The target is an MmcQ-like protein from Leuconostoc. The site considered here is a mostly helical surface, where hydrophobic side chains lie among charged ones. The binder is a nanobody of 124 residues, numbered sequentially along the chain rather than by an antibody scheme. All structures and binding outcomes below are computed, and none has been measured.

Target sequence: MVNQTVTKRIKHFQDFGNSLAHAKAYFRDDWKIIYFDLSGKMFGLLSPTASETSIITLKGDPESNVALREIYSDITAGYYANKKHWNTIKLSTSELSDQEIEKMITHSYKLVYENLPLYVRKAFAASD

Starting nanobody: QVQLVESGGGLVQAGGSLRLSCAASRRTPTYFPMAWFRQAPGKEREFVAKISRSGDSTTYGDSVKGRFTISRDNAEYLVYLQMDSLKPEDTAVYYCAASISSRLTGDEEDYVYWGQGTQVTVSS

Folding the sequences together gives this model.
């Protein structure tokens, strides 16, 4: 039951990451994780296999990240990244809906996009 | 689970005033920037006002600037929209929303939590 839900979430969130403009979500063999990539910049990390320890790690604003950890027991400070800017969500969570996590993925994407060099952002806008 | 509930809507004559309130099921409003949006029949949802988590920064849509005031009471976990000099064009369902971003925007896609809305009707 838990593994089936987590399996569906892994596929769904990878597909969601791939649906964002100019973004790719692909397995990195060197890191053993699904990497959410925007112009070479990380905006997320997603466990590639379903287990009770499967996670998604996303960028957020430091104050909001602290608030989310106070609200949700299934959210902790990010592991491989600057703990101020990254949160980790258990994929087995019943506290957060898929829609809430999708909004957090989109927010992470937007934070990284806004910090891309201007010429990159202009090139993305021109190709739209 | 975060839930937002709007109240204070109703029927009012043009030129009148109303005060909308937004309450949360938890202390969530004290942790997030908040906004009001509205949707008139047959129109797309429109940004009305936004306020920073501390309350120090506020921004308004052009159509309401000077007439509406957004504020918050973090001790009571409430956000308000004071609406003065109401016009028939202000008739809409008003929605309270919370963002997980410290960057305030008027883009509804940046808001994660939404209330069910409260109806405001301004008669001419």
């Amino acid at each position: 039951m838990v593994n089936q839900t987590v399996t569906k979430r892994i596929k769904h969130f990878q597909d969601f990451g791939n649906s964002l403009a100019h973004a790719k979500a692909y397995f990195r063999d060197d890191w053993k994780i699904i990497y959410f990539d925007l112009s070479g910049k990380m905006f997320g990390l997603l466990s590639p296999t379903a287990s009770e320890t499967s996670i998604i790690t996303l960028k957020g604003d430091p104050e909001s990240n602290v608030a989310l950890r106070e609200i949700y027991s299934d959210i902790t400070a990010g592991y491989y990244a600057n703990k101020k800017h990254w949160n980790t969500i258990k994929l087995s969570t019943s506290e957060l809906s898929d829609q809430e996590i999708e909004k957090m993925i989109t927010h992470s994407y937007k934070l990284v996009y806004e910090n891309l060099p201007l010429y990159v952002r202009k090139a993305f806008a021109a190709s739209d | 689970q975060v839930q937002l509930v709007e109240s204070g809507g109703g029927l009012v004559q043009a030129g009148g005033s109303l005060r909308l309130s937004c309450a949360a099921s938890r202390r969530t409003p004290t942790y997030f920037p908040m906004a009001w949006f509205r949707q008139a029949p047959g129109k797309e949802r429109e940004f009305v006002a936004k306020i920073s988590r501390s309350g120090d920064s506020t921004t308004y849509g052009d159509s309401v600037k000077g007439r509406f005031t957004i504020s918050r009471d973090n001790a009571e976990y409430l956000v308000y929209l004071q609406m003065d000099s109401l016009k028939p064009e202000d008739t809409a369902v008003y929605y309270c929303a919370a963002s997980i971003s410290s960057r305030l925007t008027g883009d509804e896609e940046d808001y994660v939590y939404w209330g069910q809305g409260t109806q405001v009707t301004v008669s001419s």

Initially, the nanobody's CDR1 lies against target A67, E70 and I71, its CDR2 forms a salt bridge with target E63, and its CDR3 spans the surface from target D61 to E114. Every mutation is in the nanobody, and each step is compared with the working design, the best so far.

Looking at Y31→L in CDR1 together with S102→G in CDR3, the predicted binding verdict is unfavorable. Y31 touches target A67 and hydrogen-bonds to E70, while S102 bonds to target D61 through both side chain and backbone. Each mutation removes a hydroxyl, but the variant has no reliable pose, so the cause remains uncertain.

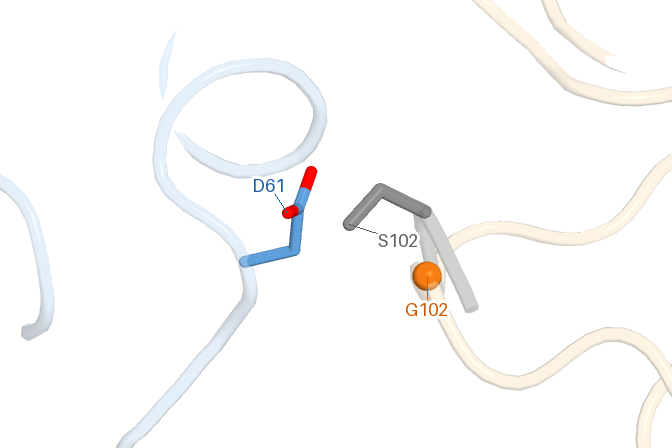
S102→G beside target D61, with the old side chain in gray, the new in orange and target residues in blue. In every panel, a dashed line is a polar contact in that particular model; a bond that most other predictions lack is treated as absent in the text.

On this prediction, I100→W in CDR3 would make binding stronger. Isoleucine contacts target M104 and H107. Tryptophan keeps the backbone hydrogen bond to target S64 and meets L68, E100, K103 and M104, although binder V112 loses target K103. The larger ring probably fills this partly hydrophobic space more completely, and W100 joins the working design.

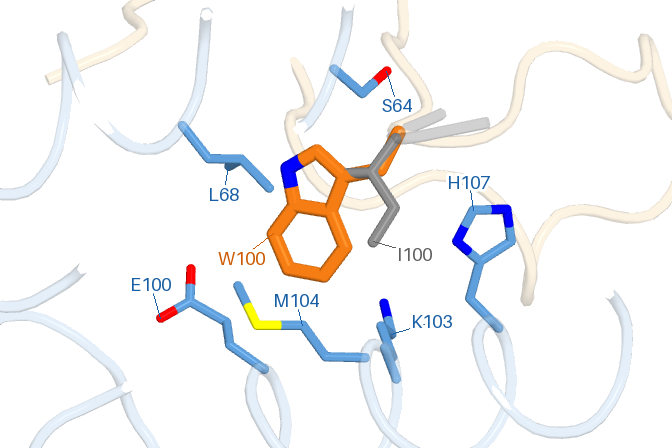
I100→W among target S64, L68, E100, K103, M104 and H107.

Introducing P29→A in CDR1 and R103→V in CDR3 raises the predicted affinity. Position 29 has little contact before or after. Valine gives up the arginine's salt bridge with target E114 and rests against target L111, while binder T28 gains contact with target E70. The hydrophobic pairing may help, as may a loop freed of proline. Both mutations are carried forward.

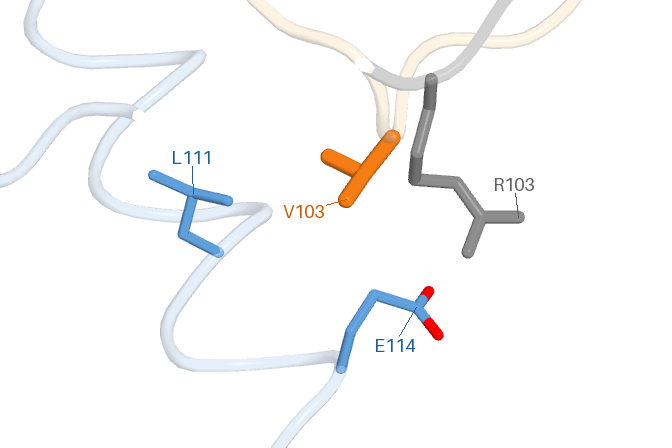
R103→V beside target L111 and E114.

For Y31→E, the computed verdict is neutral. Glutamate gives up the contact with target A67 and brings a negative charge near E70, while binder V2 and T28 lose target I71 and E70, respectively. These contacts do not explain why the cost is negligible, though the result suggests that the tyrosine is dispensable. The working design is unchanged.

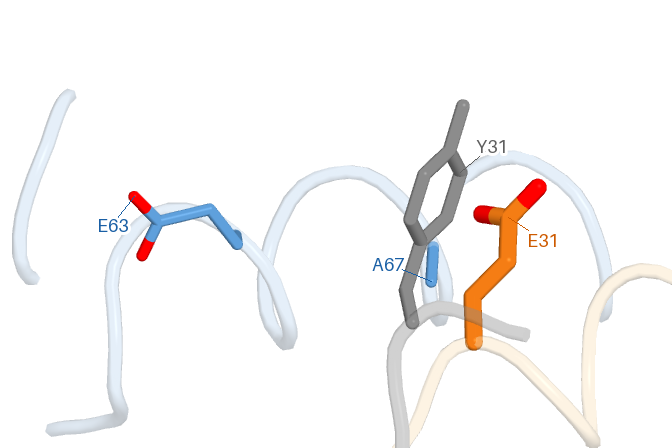
Y31→E near target E63 and A67.

On this prediction, T28→S with F32→Y, both in CDR1, would make binding much weaker. T28 lies against target E70 and I71, and F32 against S64, A67 and I71. Serine removes a methyl group, and tyrosine adds a hydroxyl that may fit poorly in a largely nonpolar spot. The variant cannot be placed with confidence, so neither explanation is established.

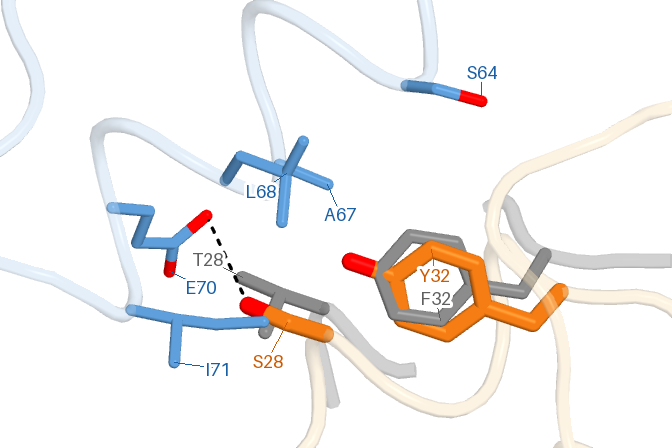
F32→Y and T28→S with target S64, A67, L68, E70 and I71.

Introducing T28→W with R53→K in CDR2 sharply lowers the predicted affinity. Tryptophan retains target I71 but not E70. R53 forms salt bridges with target D61 and E63 and a hydrogen bond to S64, whereas lysine holds only E63. Binder V103 also loses target L111. Arginine's broad guanidinium group may serve several partners as a single amine cannot, though the bulky tryptophan could share the blame.

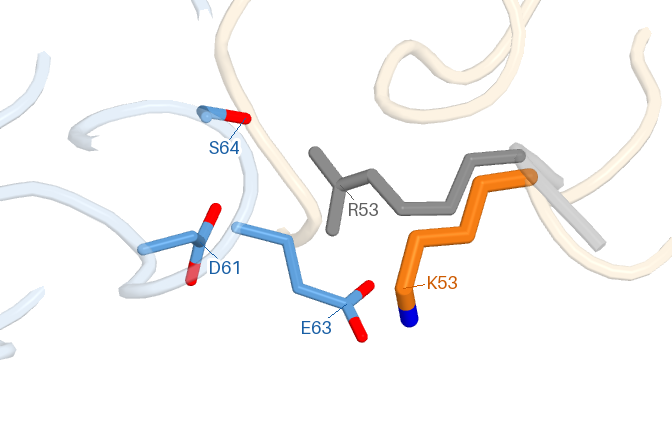
R53→K near target D61, E63 and S64.

Looking at R53→A with S102→G, the predicted verdict is unfavorable. Alanine only grazes target E63, and glycine keeps just the backbone bond to D61. Binder Y31 gains target E63, and W100 exchanges target H107 for Y72 and L96. These shifts apparently fail to make up for removing both side chains that bind target D61.

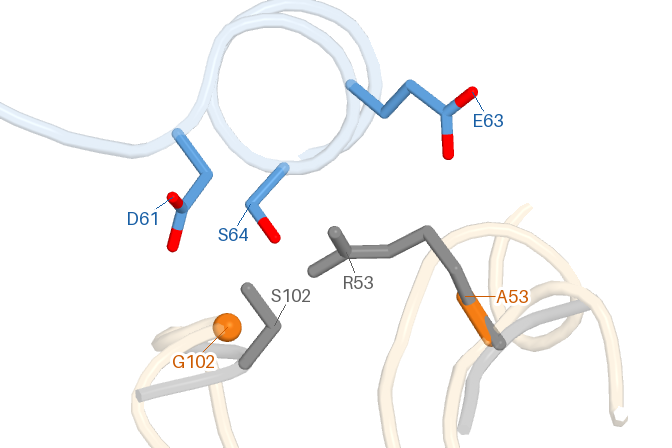
R53→A and S102→G near target D61, E63 and S64.

By the same calculation, D110→S in CDR3 would make binding weaker. The aspartate's salt bridge with target K110 disappears, and the serine makes a backbone hydrogen bond to target H107. Because this mutation stands alone, it points fairly directly to the value of a negative charge opposite the lysine.

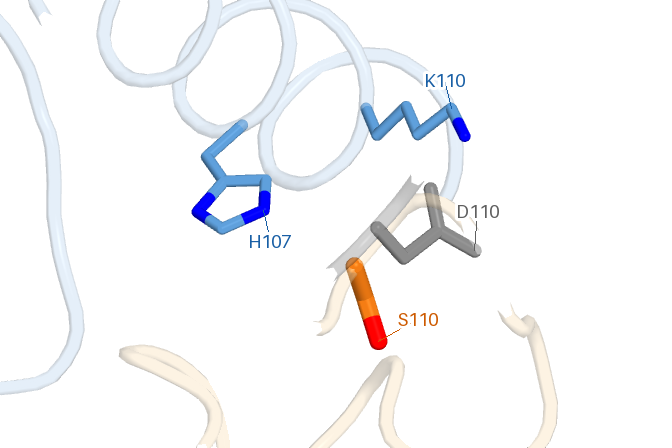
D110→S beside target H107 and K110.

Introducing R26→K in CDR1 and Y113→W in CDR3 lowers the expected affinity. Lysine replaces the arginine's packing against target I71 with a hydrogen bond to that residue's backbone. Tryptophan preserves the bond to target Y72, adds one to E100, and touches L68, I71 and Y72. However, binder V2 loses target I71 and V103 loses target L111, so the local gains may come at the expense of fit elsewhere.

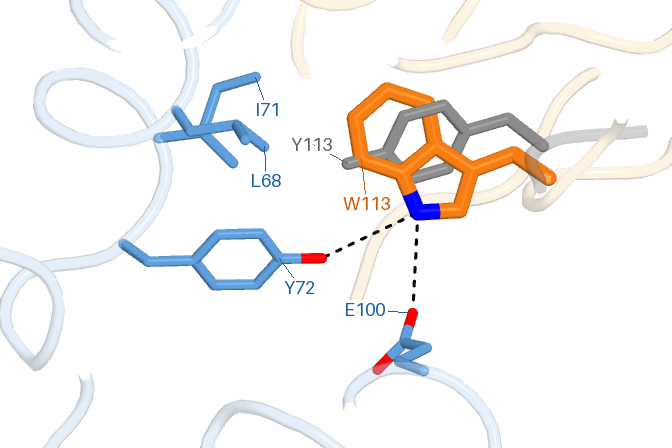
Y113→W among target L68, I71, Y72 and E100.

For R26→I combined with D110→S, the computed verdict is unfavorable. Isoleucine maintains contact with target I71, although binder T28 loses it. Serine again trades the salt bridge with target K110 for a backbone bond to H107, and binder D107 now pairs with the lysine. Since D110→S is unfavorable by itself, the result says little about isoleucine.

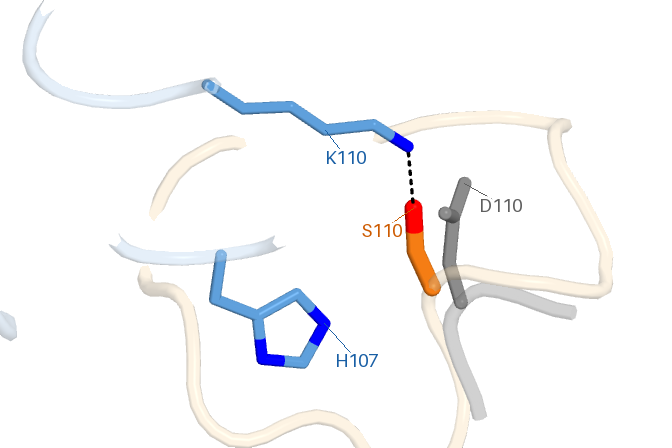
D110→S with target H107 and K110.

On this prediction, W100→I with V103→K would make binding weaker. Isoleucine keeps target S64, L68, M104 and H107 but not E100 or K103. Lysine leaves target L111 for a salt bridge with E114. Binder V112 gains target E100, and T28 loses target E70. The outcome fits the earlier preference for tryptophan, while the lysine's own effect cannot be separated.

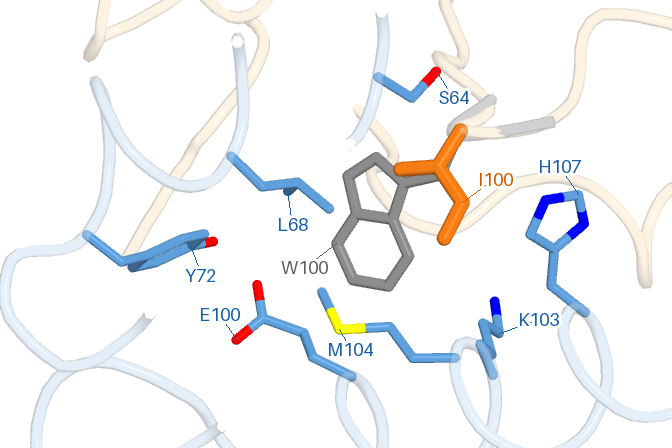
W100→I among target S64, L68, Y72, E100, K103, M104 and H107.

Introducing Y31→W with V112→Q in CDR3 lowers the predicted affinity. Tryptophan loses target A67 and finds no lasting partner, while position 112 is only marginally in contact either way. Binder T28, W100 and V103 lose target I71, E100 and L111, respectively, which suggests that the pair disturbs how the loops sit.

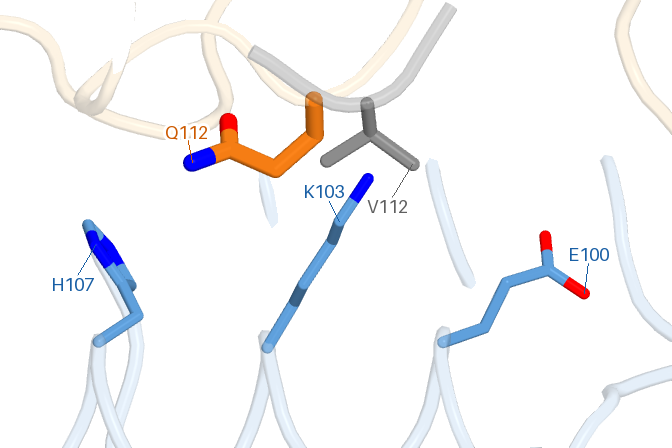
V112→Q near target E100, K103 and H107.

Looking at T28→Q with Y31→S, the predicted verdict is favorable. Glutamine keeps the threonine's contacts with target E70 and I71, extends to A67, and hydrogen-bonds to E70. Serine only brushes target E63, S64 and A67. The smaller residue may leave room for the longer amide, although neither mutation is tested alone. Both enter the working design.

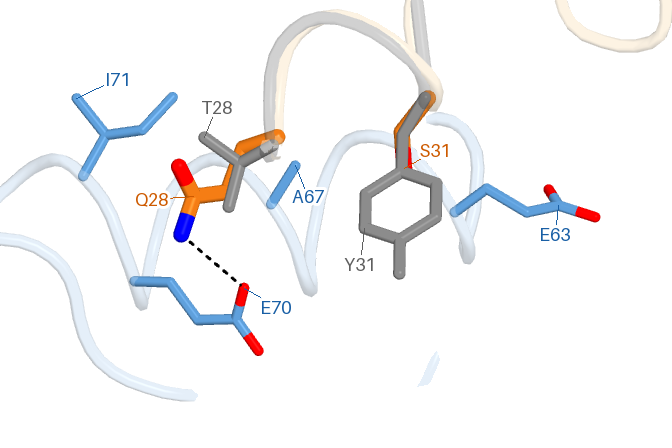
T28→Q and Y31→S near target E63, A67, E70 and I71.

On this prediction, R26→Y with Y111→E in CDR3 would make binding far weaker. R26 rests against target I71, and binder Y111 bonds through its backbone to target K103. Glutamate could in principle keep that bond, so the tyrosine ring may matter for loop shape. With no dependable pose for the variant, this remains conjecture.

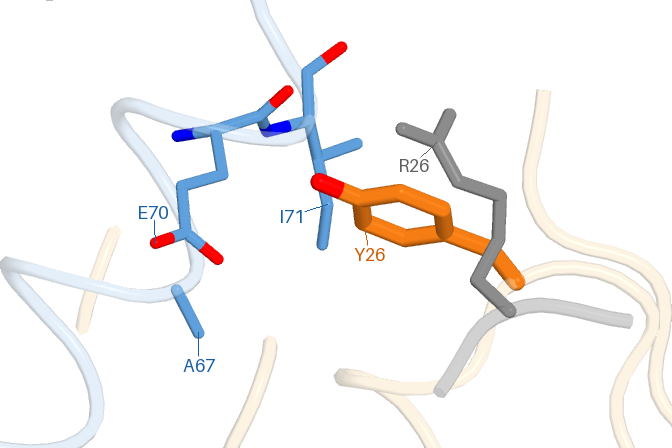
R26→Y near target A67, E70 and I71, with the variant laid onto the earlier design's pose.

Introducing R27→H in CDR1 and S102→K greatly lowers the expected affinity. Position 27 goes from marginal contact with target E70 to no consistent contact. Lysine touches target D61 and keeps the backbone bond, but loses the serine's side-chain bond. Binder F32 and W100 gain target L68 and K103, yet R53 loses its bridge to D61, and Q28 loses A67 and its bond to E70. A long cation may crowd the arrangement around the target's aspartate.

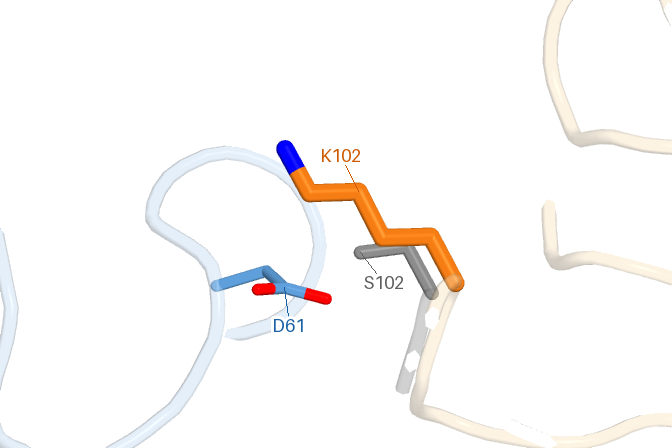
S102→K beside target D61.

The best design overall carries T28→Q, P29→A, Y31→S, I100→W and R103→V. It is predicted to bind far better than the starting nanobody, and its interface is modelled with confidence.

Final nanobody: QVQLVESGGGLVQAGGSLRLSCAASRRQATSFPMAWFRQAPGKEREFVAKISRSGDSTTYGDSVKGRFTISRDNAEYLVYLQMDSLKPEDTAVYYCAASWSSVLTGDEEDYVYWGQGTQVTVSS

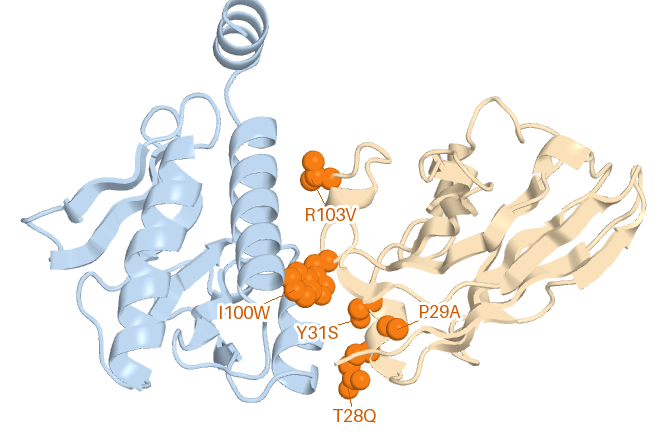
The final complex, with the target in pale blue, the binder in pale orange and side chains that differ from the start as orange spheres.

For this target, the predictions favor a large aromatic at binder position 100, against target L68, L96, M104 and H107, and an acid at binder position 110, opposite target K110. These preferences rest on single mutations. Paired mutations give more tentative support to arginine at 53 and serine at 102 around target D61, and to valine at 103 against target L111. In CDR1, the favored combination is alanine at 29, glutamine at 28 bonding to target E70, serine at 31, and phenylalanine at 32 over target A67 and I71. Binder R26, Y111 and Y113 are best retained on present evidence, since no variant replacing them improves the prediction.

The predictions argue against shrinking W100, neutralizing D110, or disturbing the polar network around target D61, E63 and S64. They also caution against adding bulk in CDR1, or accepting a new local contact when established ones are lost elsewhere.